Student: Which surface of the target does this minibinder cover?

Tutor: It covers mostly β-strands, plus a short loop, on a thioesterase domain-containing protein from Enterococcaceae. All structures and binding changes here are computed predictions, not measurements.

Student: The target sequence is MHLLDYLNIETTELSKSKVVLTMKIEDFHKQPYGILHGGMNGILIETACSLGANEQLDKSSYAVGIDLQINHLKGVPNGILTTVATPDRIGQSIQVWEGKIFNEIGEMIAVGRCTLVSRKIKNNEGASTPPFSKQ

The starting binder is DDDLTEEDVERRRKQRNRQETDALFDAVDRFQAAGLEVVGVRLGEAGDEFVFTFEFADGTTAEVRAPIHLQ

Predicted complex (target, then binder):
């Protein structure tokens, strides 16, 4: 089971120009005092940005997140969060995506940006079956 | 010295982010033109400057500084 499944994060839109995630806040997302853990904002924004960055690339490449900046604007105790990621700048080796999280009444509760680098999918020495390594 | 509104704070944040992105891609373009493949970067600030530490596929690094101008 993937982390997003454990956290009940659903992808409701996925394209090169926009990614939308939704998540209903549950008790396991919260700090002991009853508001959303700030780390959840990071997970939501980085996931949305990473999904979009990978949609930009052909099947021979993938995107790796190398920087994540988050501003936590409001604490949220309950409800459904909507995370929206859009591209800021798309380059051949680096992409920058912006992510925003909204509560049910449309207030932005967090904003962030993710910087990702493109990597080619390649075989390492023994990538699919370890070679007789260290010979 | 003047009080900043919520709109002024948001405007400055967007201005800062645009300047960071522009400086970052300017540096990446120059490194790529020089035959250096960027595989990592650390984005930071010191005083009134962005401070980028680039990592290249050949294992070398470079630091690039760019000014921050917020209005």
């Amino acid at each position: 089971m993937h982390l997003l499944d454990y956290l009940n994060i659903e992808t409701t839109e996925l394209s090169k120009s926009k990614v939308v995630l939704t998540m209903k806040i549950e008790d396991f997302h919260k700090q002991p005092y009853g508001i959303l853990h700030g780390g959840m904002n990071g997970i939501l924004i980085e996931t949305a940005c990473s999904l979009g960055a990978n949609e930009q690339l052909d099947k021979s490449s993938y995107a790796v997140g190398i920087d994540l900046q988050i501003n936590h604007l409001k604490g949220v105790p309950n409800g459904i969060l909507t995370t929206v990621a859009t591209p800021d700048r798309i380059g051949q080796s680096i992409q920058v995506w912006e992510g925003k999280i909204f509560n049910e009444i449309g207030e932005m509760i967090a904003v962030g940006r993710c910087t990702l680098v493109s990597r080619k999918i390649k075989n390492n020495e023994g990538a699919s079956t370890p070679p007789f390594s260290k010979q | 010295d003047d009080d900043l509104t919520e709109e002024d704070v948001e405007r400055r944040r967007k201005q800062r982010n645009r300047q960071e992105t522009d400086a970052l891609f300017d540096a990446v373009d120059r490194f790529q033109a020089a035959g250096l493949e960027v595989v990592g970067v650390r984005l930071g600030e010191a005083g009134d400057e962005f401070v980028f530490t680039f990592e290249f596929a050949d294992g070398t690094t470079a630091e690039v500084r760019a000014p921050i101008h917020l209005q």

Each step mutates the incumbent, the best design so far. What does p.Arg13Lys do?

Tutor: It is predicted to bind worse. In the binder's first helix, Arg13 rests against the target's Val111, whereas lysine meets the target's Asn71. Both are positive, so arginine's reach or shape may matter.

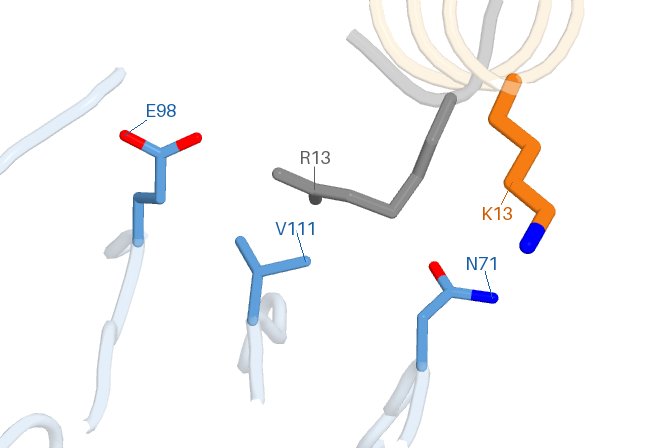
Position 13 in p.Arg13Lys, with the old side chain gray, the new one orange, and the target's Asn71, Glu98 and Val111 blue. Throughout, dashed lines are the polar contacts of just the one model drawn; the text goes by what most predictions agree on, which may be fewer bonds.

Student: And p.Asn17Glu with p.Thr21Asn, along that helix?

Tutor: The predicted effect is negative. Binder residue 17 still lies against the target's Arg113. Residue 21 keeps its hydrogen bonds to the target's Asp88 and Arg113 but loses contact with Arg89. Either mutation could be responsible.

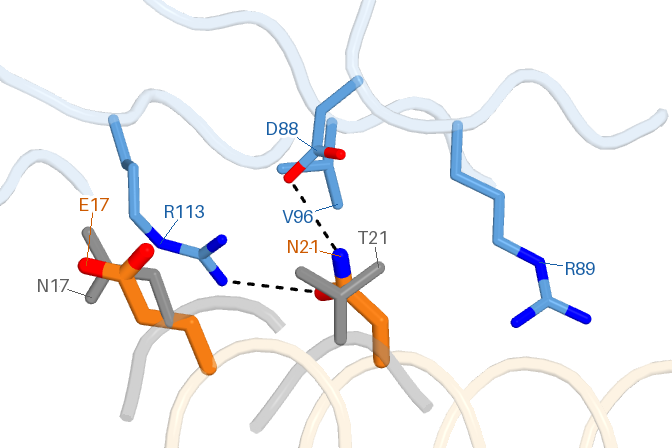
Mutations p.Asn17Glu and p.Thr21Asn near the target's Asp88, Arg89 and Arg113.

Student: What about p.Gln32Glu?

Tutor: This is predicted to improve binding, and it becomes the incumbent. Glutamine hydrogen-bonds to Gln92 in the target's loop, while glutamate bonds to the side chain and backbone of neighboring Ser93. A carboxylate is a good acceptor, which may suit that loop.

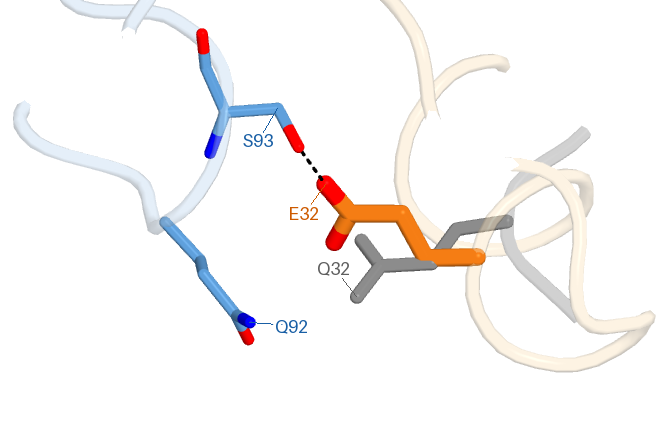
Mutation p.Gln32Glu beside the target's Gln92 and Ser93.

Student: How does p.Thr21Ala fare?

Tutor: It is predicted to impair binding. Alanine still touches the target's Arg89 but has no hydroxyl to bond with Asp88 and Arg113. Threonine probably helps by offering both packing and hydrogen bonding.

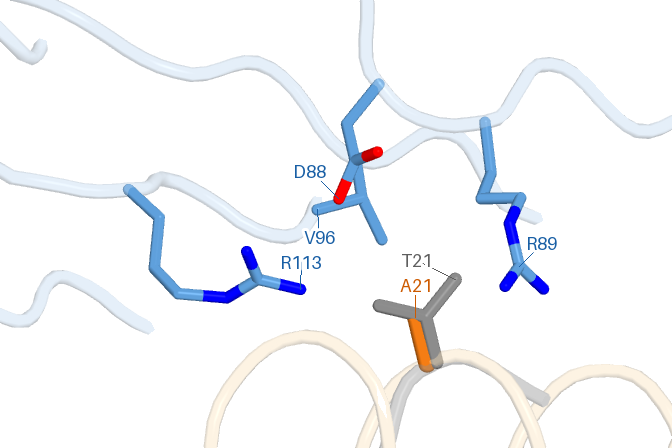
Mutation p.Thr21Ala with the target's Asp88, Arg89 and Arg113.

Student: And p.Glu32Asn?

Tutor: Predicted binding is about the same, so glutamate stays. The shorter asparagine loses the bonds to the target's Ser93 and only grazes Gln92, while the binder's Arg16 and Glu20 gain hydrogen bonds to the target's Gln69. Those may compensate; in any case, the Ser93 bonds appear dispensable.

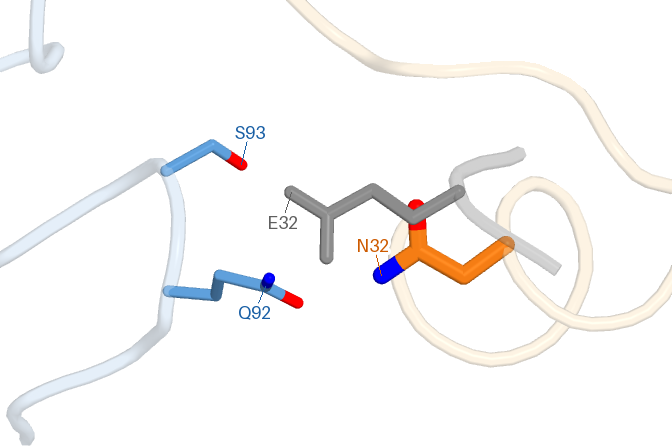
Mutation p.Glu32Asn beside the target's Gln92 and Ser93.

Student: What happens with p.Phe25Trp?

Tutor: It is predicted to bind far worse. The binder's Phe25 sits against the target's Ile94, Val96 and Arg89. Tryptophan reaches Ile90, Gly91 and Gln95 there but leaves Val96, suggesting that the larger ring seats poorly on this hydrophobic patch.

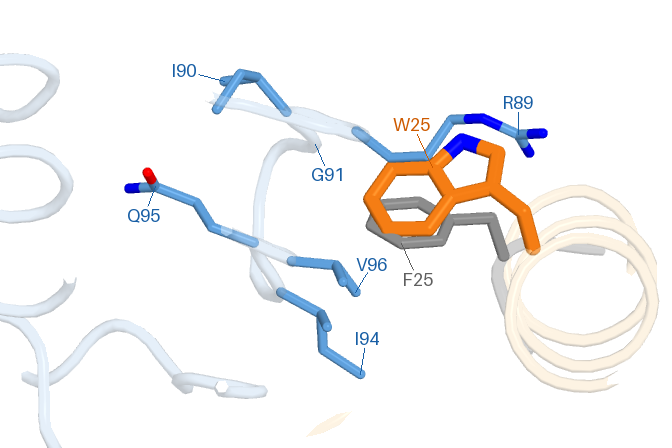
Mutation p.Phe25Trp among the target's Arg89, Ile90, Gly91, Ile94, Gln95 and Val96.

Student: What about p.Gly40Asn, in the binder's first strand?

Tutor: The predicted effect is positive, and it is carried forward. Glycine just brushes the target's Val117, and asparagine adds only faint contact with Ile66 and Arg119. That explains little, though replacing flexible glycine might steady the strand.

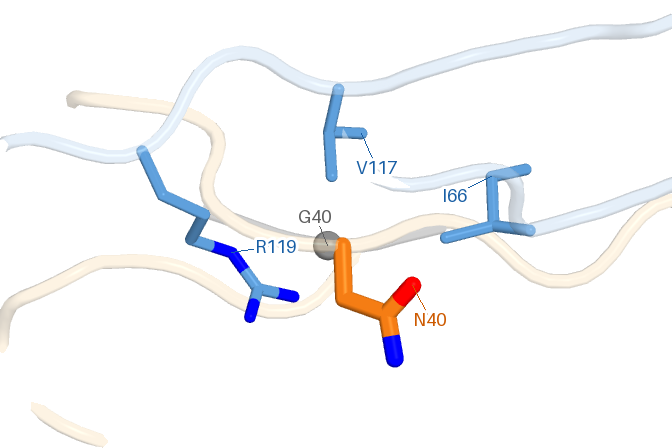
Mutation p.Gly40Asn near the target's Ile66, Val117 and Arg119, with the old binder laid onto the new pose.

Student: And p.Arg16Tyr, in the helix?

Tutor: That is predicted to impair binding. Arginine hydrogen-bonds to the target's Gln69, which tyrosine hardly reaches. The binder's Glu20 also loses its salt bridge to the target's Arg113, so the ring may disturb a polar network.

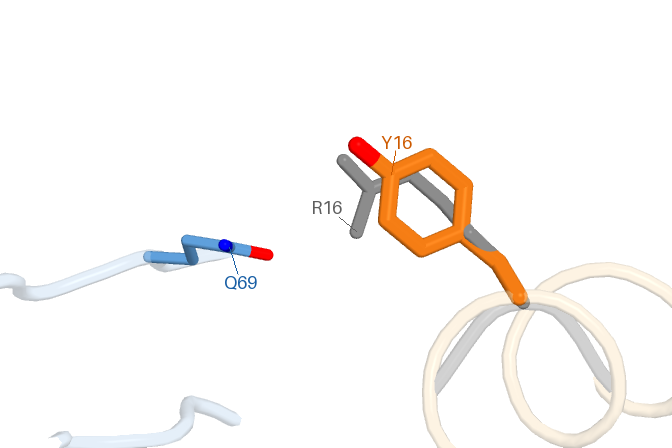
Mutation p.Arg16Tyr beside the target's Gln69.

Student: What does p.Phe25Asp do?

Tutor: The predicted effect is strongly negative. The variant cannot be placed reliably on the target, so its contacts are unknown. A small, charged group presumably cannot replace phenylalanine against the target's Ile94 and Val96.

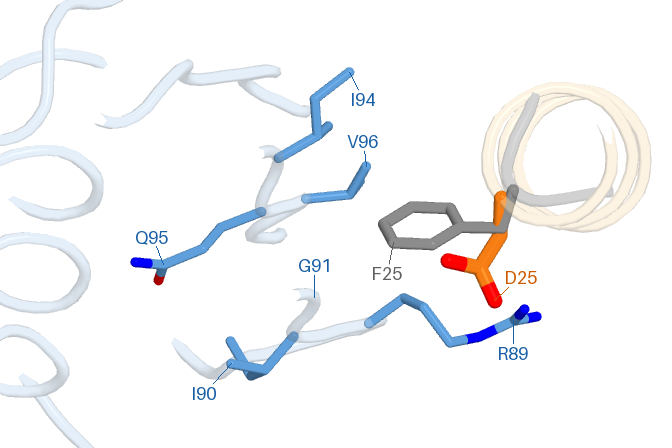
Mutation p.Phe25Asp laid onto the earlier design's pose, near the target's Arg89, Ile94 and Val96.

Student: How about p.Glu20Trp?

Tutor: This variant is predicted to bind much worse. Glutamate offers a hydrogen bond to the target's Gln69 and a salt bridge to Arg113. Tryptophan instead leans on Arg113 and Thr115, apparently a poor trade at so polar a site.

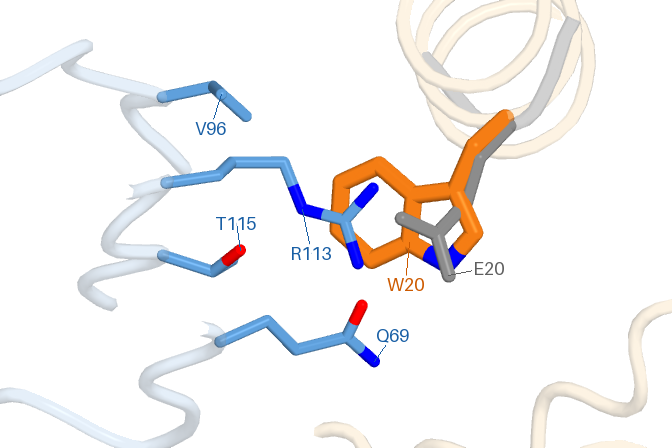
Mutation p.Glu20Trp with the target's Gln69, Arg113 and Thr115.

Student: And p.Val28Ala together with p.Val38Ile?

Tutor: The pair is predicted to bind better, and both join the incumbent. Each valine only skims the target's Ser93 and Ile94. Ala28, in the helix, still skims Ile94, while the longer Ile38, in a binder loop, settles against Ser93. The binder's Phe25 gains contact with the target's Gly91 and Gln95, and its Glu32 with Gln92, though its Thr21 loses the bond to Asp88. The fit around the target's loop may be closer, but neither mutation can be credited alone.

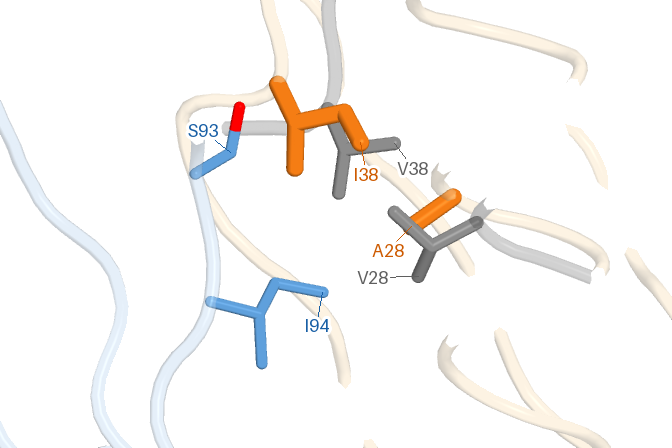
Mutations p.Val28Ala and p.Val38Ile beside the target's Ser93 and Ile94.

Student: What of p.Glu20Ala with p.Val39Gln?

Tutor: Together they are predicted to impair binding. The binder's Glu20, by now only loosely touching the target's Gln69 and Arg113, gives way to an alanine with no lasting contact. Strand residue 39 keeps its backbone hydrogen bond to the target's Arg119, but the binder's Leu43 leaves the target's Ile66. The cost could come from either site.

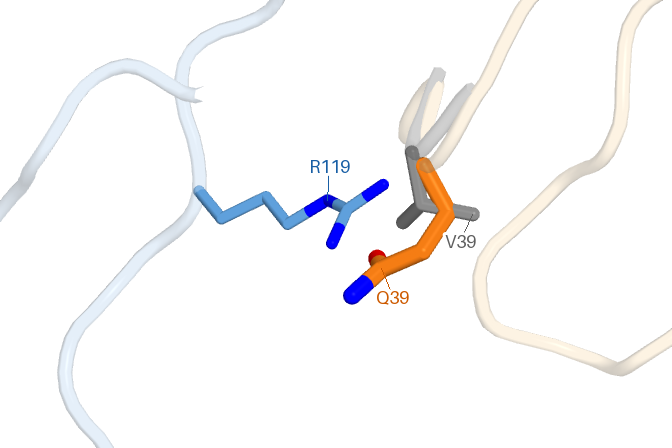
Mutation p.Val39Gln beside the target's Arg119.

Student: And p.Asn17Tyr with p.Glu32Gln?

Tutor: The predicted effect is negative. Tyrosine keeps asparagine's contact with the target's Arg113 and adds a hydrogen bond to Asn71. Glutamine keeps contact with the target's Gln92 and the bond to Ser93's side chain, but loses the one to its backbone. This fits the earlier preference for glutamate over glutamine, though tyrosine may contribute.

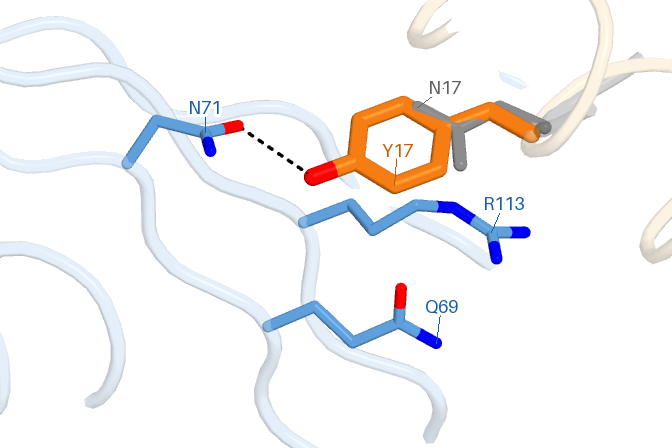
Mutation p.Asn17Tyr near the target's Gln69, Asn71 and Arg113.

Student: What about p.Arg13Ile with p.Val39Phe?

Tutor: They are predicted to impair binding greatly. In the incumbent, Arg13 forms a salt bridge with the target's Glu98 and touches Val111; isoleucine does neither. The binder's Phe39 keeps the backbone bond to the target's Arg119 and also rests against it, but the binder's Leu43 loses the target's Ile66, Asp67 and Thr115. Both helix and strand lose contacts, so the causes cannot be separated.

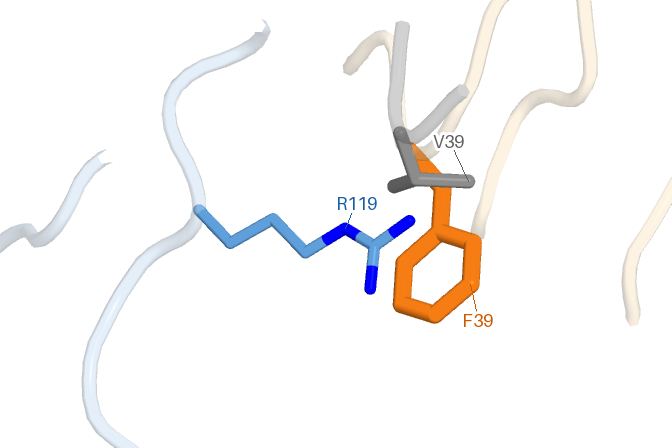
Mutation p.Val39Phe beside the target's Arg119.

Student: And p.Asn40Arg with p.Val41Thr?

Tutor: That pair is predicted to bind far worse. Replacing the lightly touching asparagine puts a positive charge near the target's Arg119. Threonine still meets the target's Ile66, as valine does, but brings a hydroxyl to a hydrophobic contact. The binder's Leu43 loses Ile66, although its Glu20 regains a bond to the target's Gln69. Repulsion and poorer packing are both plausible causes.

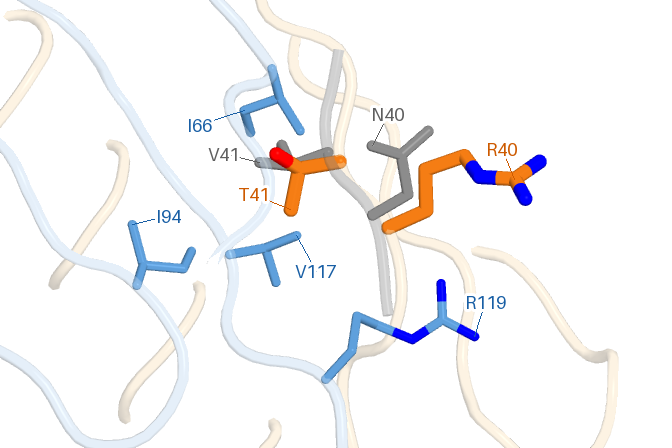
Mutations p.Asn40Arg and p.Val41Thr near the target's Ile66, Val117 and Arg119.

Student: How do p.Asp2Pro and p.Asp8Glu fare?

Tutor: Predicted binding is essentially unchanged, and the incumbent stays. These positions, in the binder's opening loop and first helix, make no persistent contact with the target before or after.

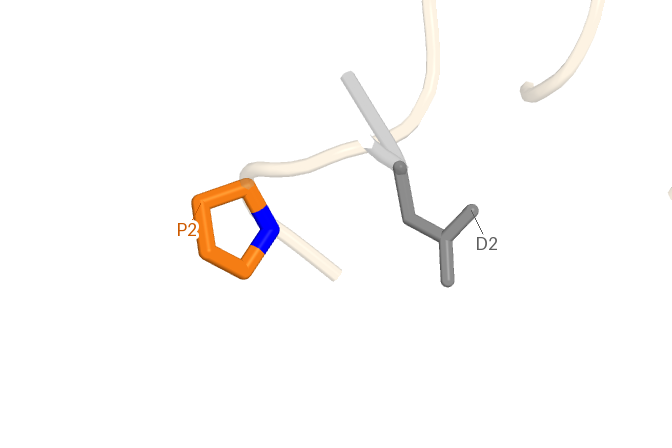
Mutation p.Asp2Pro, with the old binder laid onto the new pose and no target residue close enough to draw.

Student: And p.Glu6Pro?

Tutor: The predicted effect is neutral, so it is not kept. Neither residue engages the target, and proline is often tolerated at the start of a helix.

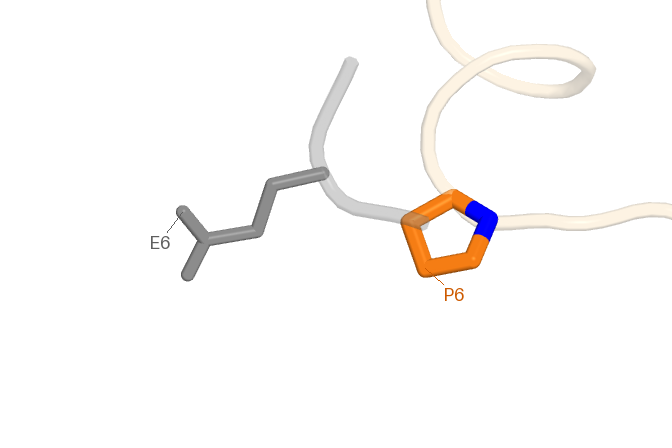
Mutation p.Glu6Pro, with no target residue close enough to draw.

Student: Which design is best overall?

Tutor: The one carrying p.Val28Ala, p.Gln32Glu, p.Val38Ile and p.Gly40Asn. It is predicted to bind far better than the start, with a confidently modelled interface.

Its sequence is DDDLTEEDVERRRKQRNRQETDALFDAADRFEAAGLEIVNVRLGEAGDEFVFTFEFADGTTAEVRAPIHLQ

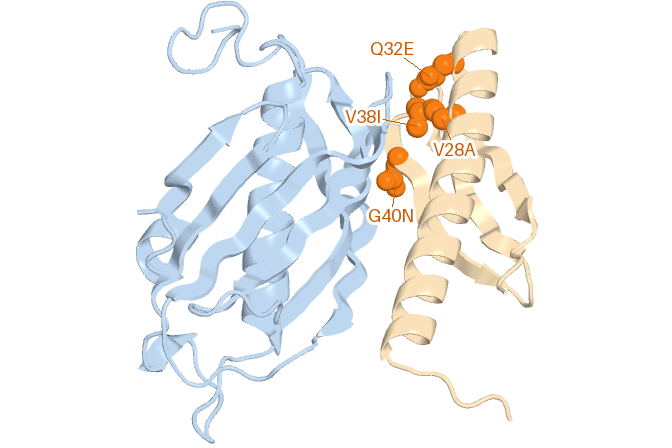
The whole final complex, with the target pale blue, the binder pale orange, and side chains that differ from the start as orange spheres.

Student: So what does this target want from a binder?

Tutor: The predictions favor phenylalanine at binder position 25, against the target's Ile94 and Val96, with Leu24 alongside. Around it they favor a polar helix face: Arg13 for the target's Glu98 and Val111, Asn17 and Thr21 for its Arg113, and Asp22 for its Arg89, although positions 22 and 24 are never varied. The binder's Arg16 and Glu20 do better than aromatic replacements.

By the target's loop, the predictions favor glutamate at binder position 32, with asparagine comparable, and Ala28 paired with Ile38. The binder's strand contributes a backbone bond from Val39 to the target's Arg119, asparagine rather than glycine at 40, and hydrophobic Val41 and Leu43 against the target's Ile66.

They argue against tryptophan or aspartate at binder position 25, lysine at 13 and alanine at 21. Less certainly, because those mutations come in pairs, they disfavor larger side chains at 39 and positive charge near the target's Arg119.